A phenylalanine at the end of an exposed β-strand marks the binding site on this target, a beta-hydroxyacyl-ACP dehydratase from unclassified Elusimicrobiota. Beside the strand lies a helix bearing both hydrophobic and charged side chains. The binder is a miniprotein of 81 residues. All structures and outcomes described here are computed predictions, and none comes from experiment.

Target sequence: MNTLKHDAAAGLKDFASPRKGEIEAVFLFPSELAVFSGHFPGRPIVPGILELEMVRAVMERFTGAALRLVSVEKAKFLREVKPGDRILLSLSFTSSGGRFSVKGKSSVGEEKAAQIELTLESEKVNIP

Starting binder sequence: MPRIERKRLEVNGEEVEVIIIYFDDGDIYLFVTFDDGEHLFIHVRKGDDDIELSVKPSSDPENLDKYFDKLFDIILEVLER

The two are predicted to dock like this:
């Protein structure tokens, strides 16, 4: 319902799968996004919640399926990321029964920004 | 010795109950209960240069999406004290 999922998808500039179970993606977020007005006036940053959405956005684009967030196994935030930074996201994943175990590492230049491990699952179609 | 607190927070117009356990090593565990009776277990560790977290829903089926927009607000409220 929030624009966060939309913002993450819109920030995805390119991705490719160099090997099975691996994805490299590039993100860039313009400073105009609504998420930055709340984080923080005069000092906008990419919040950790948006970095989690980045991982989901790549997996949804790669799989072509809607994926719900089951759990956050690990999210480690090492440094702030700012609007306009080019963010490299490297993912590896395994899958079984429509459930994905995803590990992601983000960086800006040569500096590590976050390490994220998520469990995602294909959305069920049983909505009345 | 771990310190235990209980707080009631209002997040996006919903009241949540949070049991917070502070360990001497900087680990913080949150047991969050929402109005609908669902629970989240959150572990936060604040290191010298980083913050690490994990979030596990306790309900069946597991579904963090339902509470995702409230998750970081809850964590921030607890860390501000």
């Amino acid at each position: 319902m929030n624009t966060l999922k939309h913002d993450a998808a819109a920030g995805l500039k390119d991705f490719a799968s160099p090997r099975k179970g691996e994805i490299e993606a590039v993100f860039l977020f313009p400073s105009e996004l609504a998420v930055f007005s709340g984080h923080f006036p005069g000092r906008p940053i990419v919040p950790g919640i948006l970095e989690l959405e980045m991982v989901r956005a790549v997996m949804e684009r790669f799989t072509g399926a809607a994926l719900r967030l089951v759990s956050v196994e690990k999210a480690k935030f090492l440094r702030e990321v700012k609007p306009g930074d080019r963010i490299l996201l490297s993912l590896s994943f395994t899958s079984s029964g429509g459930r994905f175990s995803v590990k992601g590492k983000s960086s800006v230049g040569e500096e590590k920004a976050a390490q994220i491990e998520l469990t995602l699952e294909s959305e069920k179609v049983n909505i009345p | 010795m771990p310190r235990i607190e209980r707080k009631r927070l209002e997040v996006n117009g919903e009241e949540v109950e949070v049991i917070i356990i502070y360990f001497d090593d900087g680990d913080i565990y949150l047991f969050v209960t929402f109005d609908d009776g669902e629970h989240l277990f959150i572990h936060v560790r604040k290191g010298d240069d980083d913050i690490e977290l994990s979030v596990k829903p306790s309900s069946d089926p597991e579904n963090l999406d339902k509470y995702f927009d409230k998750l970081f607000d809850i964590i921030l409220e607890v860390l501000e004290r």

The binder's fifth strand pairs with the target's strand, with backbone hydrogen bonds from binder Ile51, Leu53 and Val55 to target Phe77, Ala75 and Val72, respectively. Binder Asp50, Lys56 and Asp65 form salt bridges with target Lys76, Glu73 and Arg56. The binder's helix sets Phe68 and Phe72 against the patch around target Ile49 and Leu52. Every change below is made in the binder and judged against the current lead, initially this starting design.

The grip of the p.Leu53Phe, p.Ser54Thr, p.Phe72Tyr variant on the target is predicted to loosen. In the lead, binder Leu53 rests on target Ala75, Ser54 grazes the target strand, and Phe72 fills a hydrophobic patch. The variant cannot be placed with confidence, so extra bulk or a buried hydroxyl is only a possible cause.

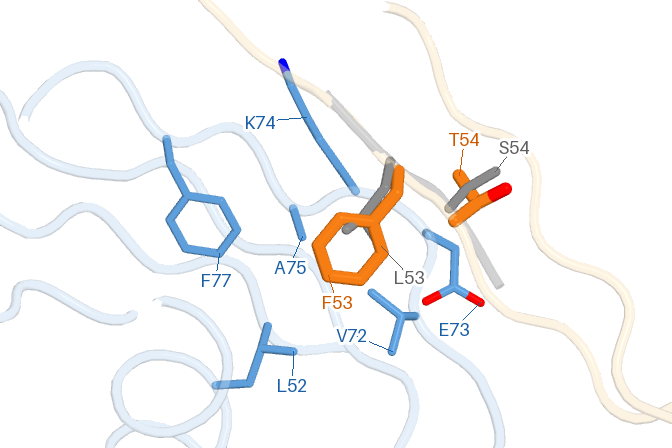
Changes p.Leu53Phe and p.Ser54Thr near target Val72, Ala75 and Phe77, with old side chains gray, new ones orange and target residues blue. These views use one predicted model apiece and draw its polar contacts as dashes; a bond that most other predictions lack is treated as absent in the text.

In the p.Phe68Leu variant, the predicted bond with the target is stronger than in the current lead. On the binder's helix, the phenylalanine spans target Ile49, Leu52, Glu53 and Leu69, whereas leucine touches just Ile49 and Leu69. The smaller side chain probably fits this aliphatic pair without crowding the charged Glu53. This variant becomes the lead.

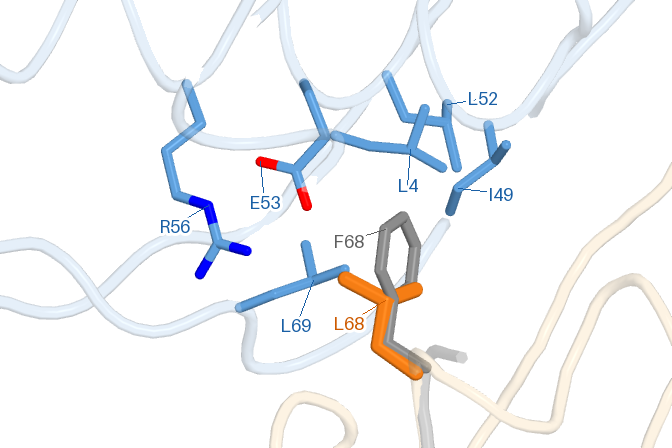
Change p.Phe68Leu among target Ile49, Leu52, Glu53 and Leu69.

Binding-wise, the p.Asp69Glu variant is predicted to be impaired. The aspartate, also on the binder's helix, has no steady partner, while the longer glutamate reaches target Leu4. An added contact need not be a gain, and this one does not explain the decline.

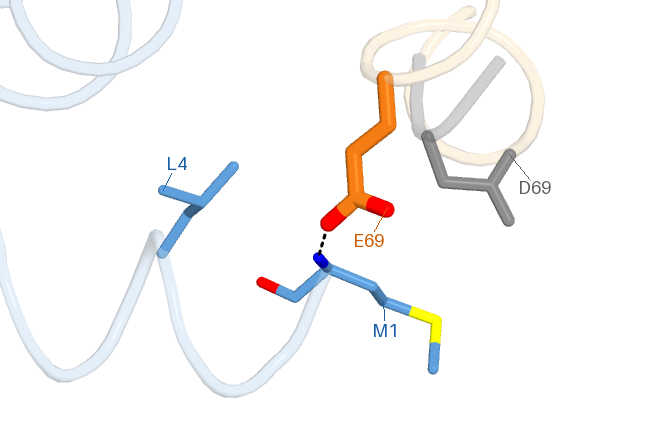
Change p.Asp69Glu near target Met1 and Leu4.

If the binder undergoes p.Arg45Leu, p.Pro61Phe and p.Asn63Glu, its complex with the target is expected to form less readily. Binder Asn63 only brushes target Arg68 and Leu69, and glutamate loses that touch. Positions 45 and 61 make no steady contact before or after, leaving the cause unclear.

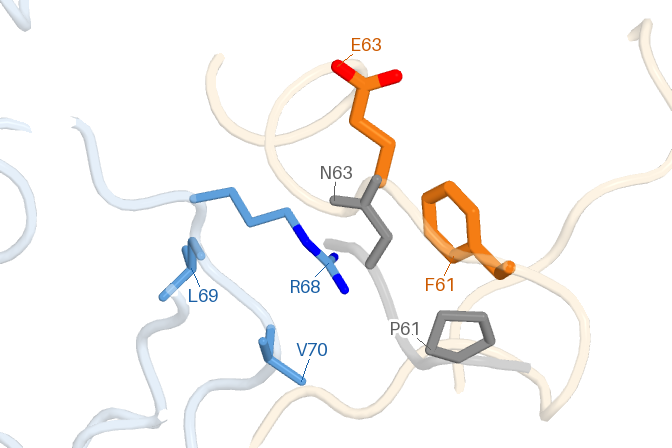
Changes p.Asn63Glu and p.Pro61Phe near target Arg68, Leu69 and Val70.

The binder with p.Asp49Ser roughly matches the current lead in predicted binding. This loop aspartate skims target Phe77 and Leu78, and serine skims only Leu78. The charge appears to matter little here, and the lead keeps its aspartate.

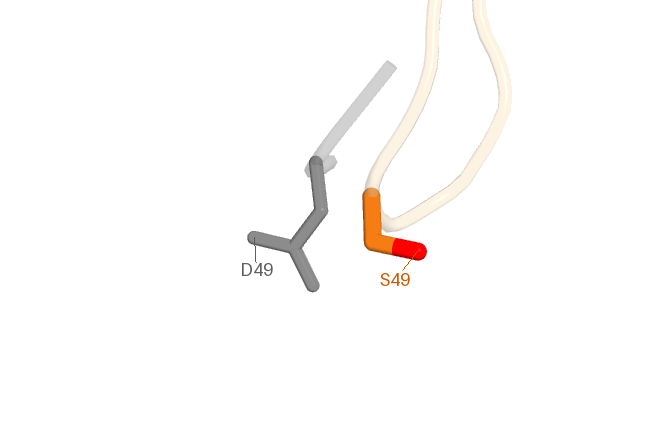
Change p.Asp49Ser, with no target residue near enough to be drawn.

The modelled grip of the p.Leu68Arg variant loosens. Arginine abandons target Ile49 and Leu69 to form a salt bridge with target Glu53, which also brings it close to the like charge of target Arg56. Binder Phe72 loses contact with target Gly48. The new ion pair seems poor compensation for hydrophobic packing.

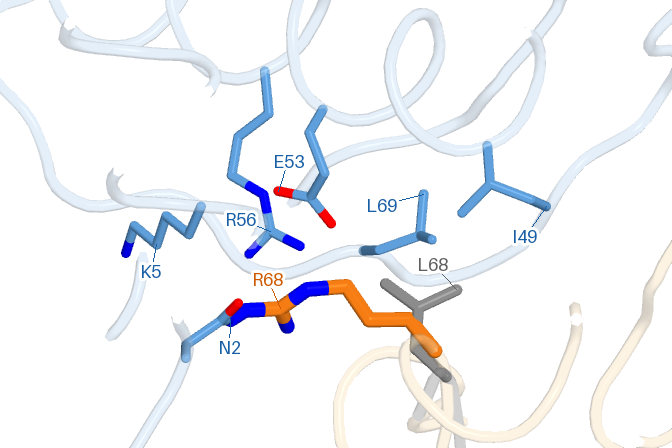
Change p.Leu68Arg among target Ile49, Glu53, Arg56 and Leu69.

In the p.Asp49Glu, p.Leu53Met, p.Leu64Ala variant, the computed bond is weaker than in the current lead. Binder position 49 stays peripheral, and Met53 adds target Phe77 to its Ala75 contact. Binder Ala64 gains a backbone hydrogen bond to target Val70 but no longer packs against Ser71, and binder Glu52 leaves target Lys74. Lost packing may outweigh the gains, though no single change can be blamed.

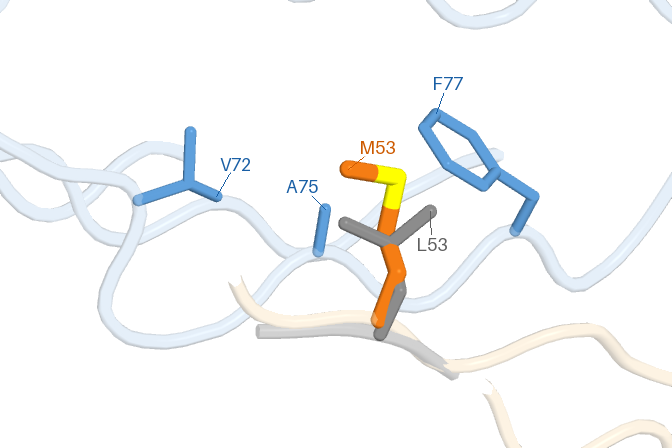
Change p.Leu53Met beside target Val72, Ala75 and Phe77.

Binding-wise, the p.Asp49Glu, p.Ser54Ala, p.Asp65Leu variant is predicted to be severely impaired. Binder positions 49 and 54 remain marginal. Leucine at binder position 65 touches target Arg56 and Leu69 but cannot replace the aspartate's salt bridge to Arg56, and binder Leu64 slips off target Ser71. The lost charge pairing is a plausible cause, although it is not tested alone.

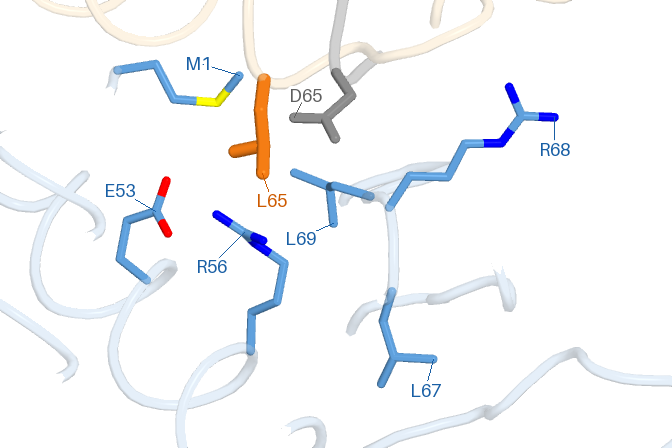
Change p.Asp65Leu near target Arg56, Arg68 and Leu69.

If the binder undergoes p.Asp65Glu, the complex is expected to form less readily. Glutamate keeps the bridge to target Arg56 and hydrogen-bonds to the backbone of target Leu69, but loses the aspartate's packing against Arg68 and Leu69. Binder Ser54 meets target Glu73 and binder Glu62 pairs with target Arg68, without making up the loss. Length apparently matters here as well as charge.

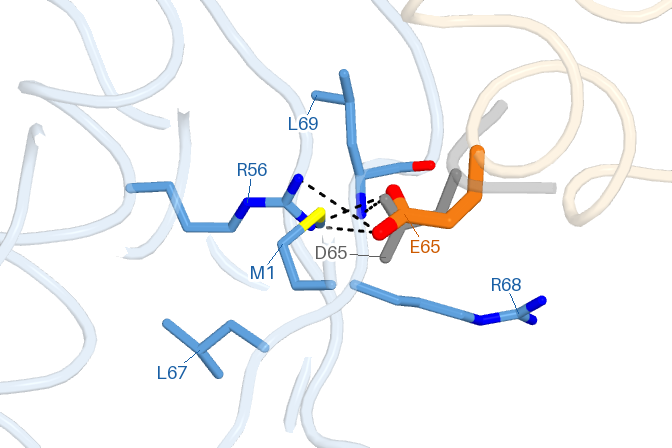
Change p.Asp65Glu near target Arg56, Arg68 and Leu69.

The binder with p.Leu68His is predicted to underperform the current lead. Histidine packs against and hydrogen-bonds to target Glu53, giving up Ile49 and Leu69. As with arginine, a polar side chain is drawn away from the hydrophobic pair that this position seems best suited to cover.

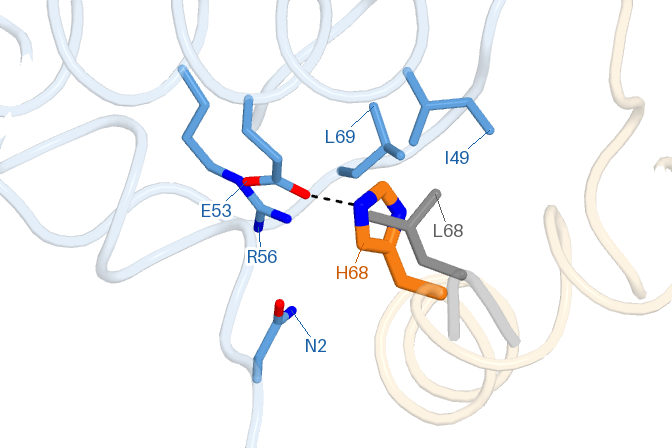
Change p.Leu68His among target Ile49, Glu53 and Leu69.

The predicted grip of the p.Glu52Met, p.Glu62Pro, p.Leu64Arg variant loosens sharply. In the lead, binder Glu52 lies between target Lys74 and Lys76, Glu62 hydrogen-bonds through its backbone to target Arg68, and Leu64 packs against target Leu69 and Ser71. No reliable arrangement emerges for the variant. Removing an acid near lysines, constraining the helix with proline or charging a packed position could each contribute.

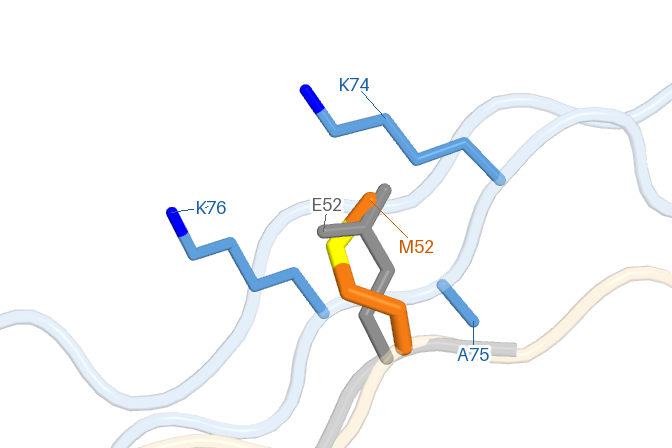
Change p.Glu52Met beside target Lys74, Ala75 and Lys76.

In the p.Val55Ile variant, the modelled bond is far stronger than in the current lead. Isoleucine keeps valine's backbone hydrogen bond and packing with target Val72. Binder Pro61 now settles on target Arg68 and Val70, while binder Phe72 leaves target Gly48. The extra methylene may fill space better while preserving the β-branching that suits a strand. This variant takes over as the lead.

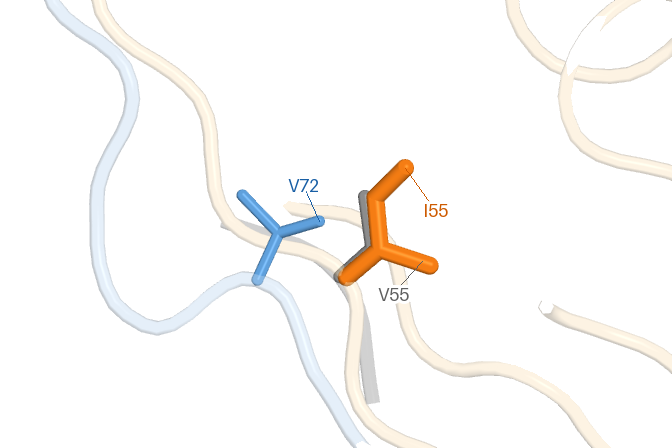
Change p.Val55Ile against target Val72.

Binding-wise, the p.Ile51Val, p.Glu62Thr, p.Asp69Glu variant is predicted to be improved. Binder Val51 retains the backbone bond to target Phe77, and position 62 just grazes target Arg68 before and after. Binder Glu69 packs against target Leu4 and Ile49, which the aspartate only brushes. Binder Lys56 and Pro57 gain packing with target Glu73 and Val70, respectively. Since p.Asp69Glu alone hurts an earlier lead, the credit belongs to the set, and all three are carried forward.

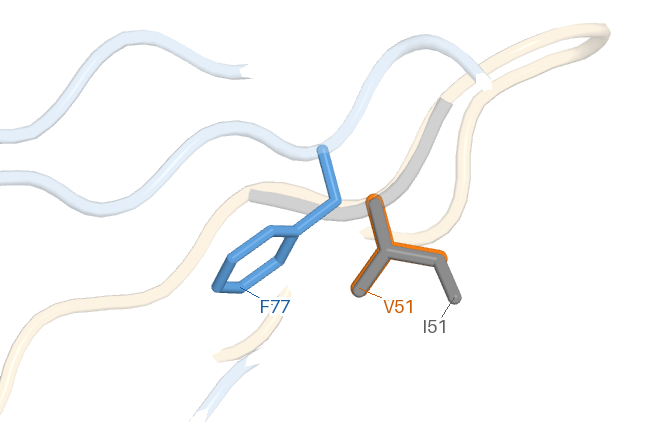
Change p.Ile51Val beside target Phe77.

If the binder undergoes p.Met1His, p.Glu17Asn and p.Phe41Leu, the complex is expected to form less readily. None of these positions holds the target before or after. Yet binder Pro61 leaves target Arg68 and Val70, and binder Lys56 packs less against target Glu73. Binder Asp60 instead bridges to target Arg68 and Arg99, close to the like charge of Glu121. The effect is presumably indirect.

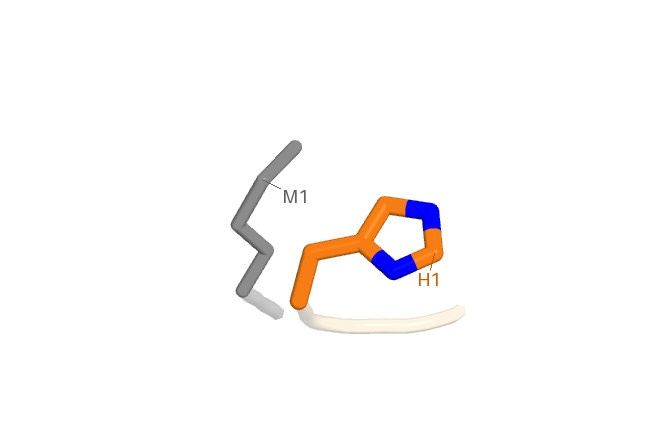
Change p.Met1His, with no target residue close enough to appear.

The binder with p.Lys66Asp is predicted to underperform the current lead. Neither side chain at this helix position steadily touches the target. Binder Asp60 again pairs with target Arg68 and Arg99, while binder Pro57 loses target Val70 and Pro61 loses both its partners. Reversing the charge may shift the start of the helix, trading packing for ion pairs.

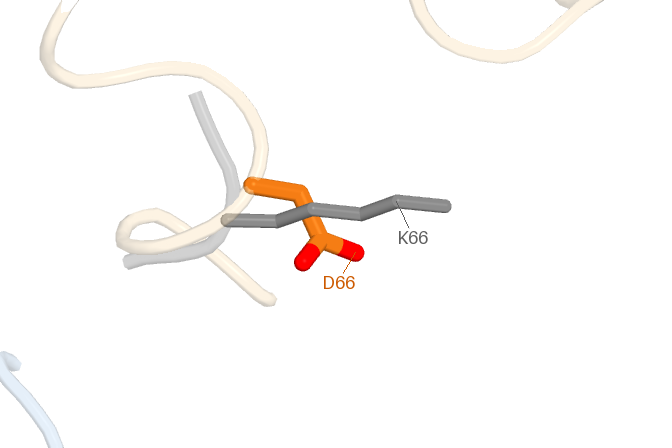
Change p.Lys66Asp, with no target residue within drawing range.

The computed grip of the p.Asp60Gly variant loosens greatly. This loop aspartate only skims target Arg68, and glycine makes no steady contact. However, binder Pro57 loses target Val70 and Ser71, and binder Pro61 loses Arg68. Glycine's flexibility may unsettle the loop that positions both prolines.

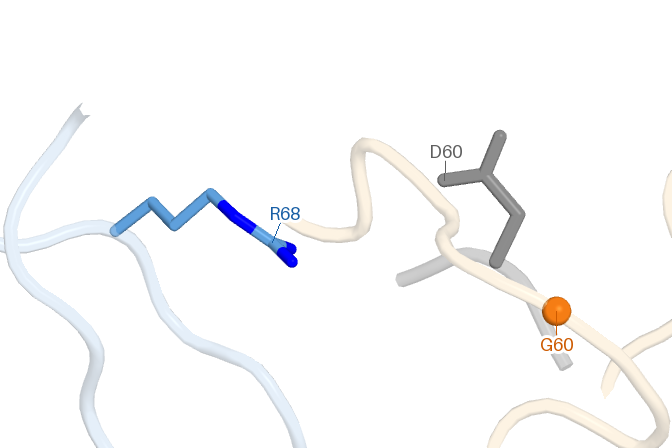
Change p.Asp60Gly near target Arg68.

In the p.Ile21Thr, p.Lys66Asp, p.Asp73Lys variant, the predicted bond is far weaker than in the current lead. All three positions lack steady target contacts in either form. Binder Thr62 and Leu64 gain backbone hydrogen bonds to the target and Leu64 reaches target Val70, but binder Lys56 and Pro57 lose their packing. The drop exceeds that of p.Lys66Asp alone, suggesting that one or both companion changes add harm, perhaps through the binder's fold.

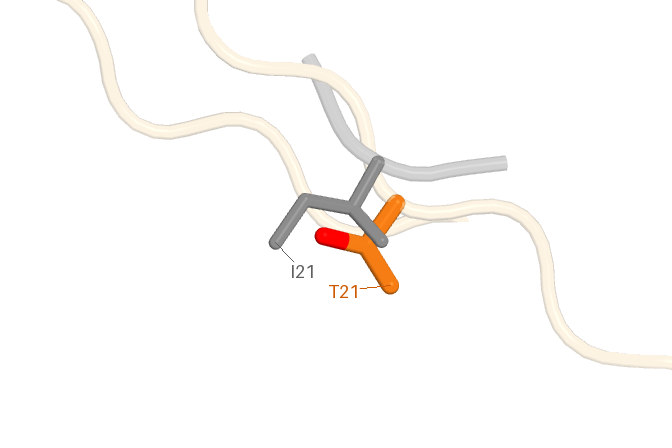
Change p.Ile21Thr, with no target residue near enough to be shown.

Binding-wise, the p.Asp27Thr variant is predicted to be severely impaired. Neither residue, on the binder's third strand, has a steady target partner, and the only loss is binder Pro57's packing against target Val70. The contacts do not explain so large an effect.

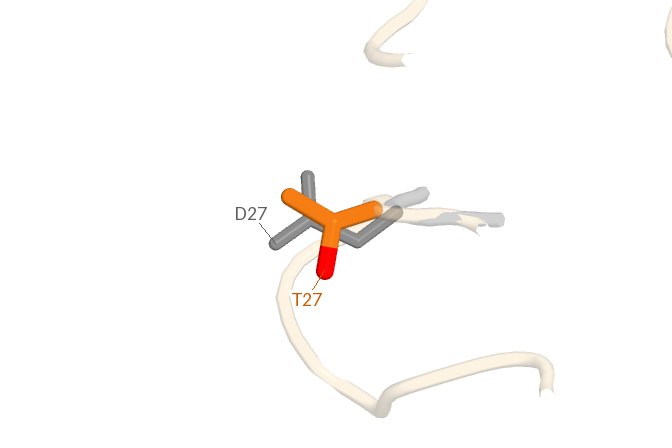
Change p.Asp27Thr, with no target residue close enough to be drawn.

If the binder undergoes p.Ser58Arg, the complex is expected to form less readily. Neither side chain engages the target, but binder Pro61 loses target Arg68. A long, positive residue may disturb this loop, which lies near a basic part of the target.

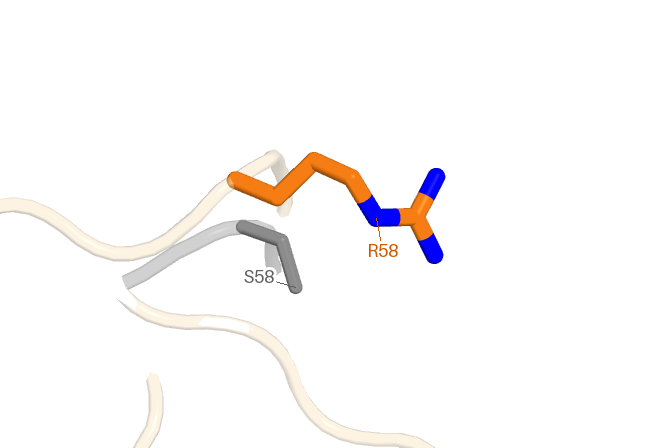
Change p.Ser58Arg, with no target residue in drawing range.

The best design overall carries p.Ile51Val, p.Val55Ile, p.Glu62Thr, p.Phe68Leu and p.Asp69Glu. It is predicted to bind far better than the starting design, with a confidently modelled interface.

Final binder sequence: MPRIERKRLEVNGEEVEVIIIYFDDGDIYLFVTFDDGEHLFIHVRKGDDDVELSIKPSSDPTNLDKYLEKLFDIILEVLER

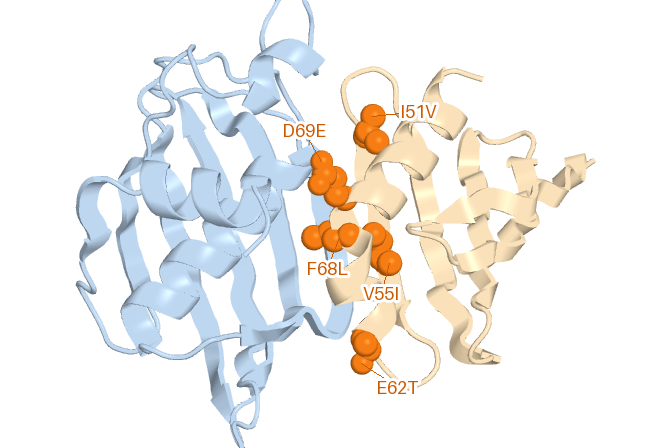
The final complex, with the target pale blue, the binder pale orange and side chains that differ from the start as orange spheres.

For this target, the predictions favor a binder strand that pairs with target Phe77, Ala75 and Val72 through positions 51, 53 and 55, with isoleucine preferred to valine at 55. On the binder's helix, they favor leucine at 68 against target Ile49 and Leu69, and a short acid at 65 facing target Arg56. The best design also retains binder Leu64 and Phe72 for hydrophobic packing, Asp50 and Glu52 beside the target's lysines, and Lys56 opposite target Glu73, though none is tested alone. Binder Glu69 is supported only in combination.

The predictions disfavor aromatic or polar side chains at binder position 68, a longer acid at 65 and glycine at 60. They favor keeping binder Asp27, Ser58 and Lys66 despite their lack of direct contacts, and preserving the seat of binder Pro57 and Pro61 on target Arg68, Val70 and Ser71. New salt bridges or hydrogen bonds that come at the expense of such packing repeatedly accompany weaker predicted binding.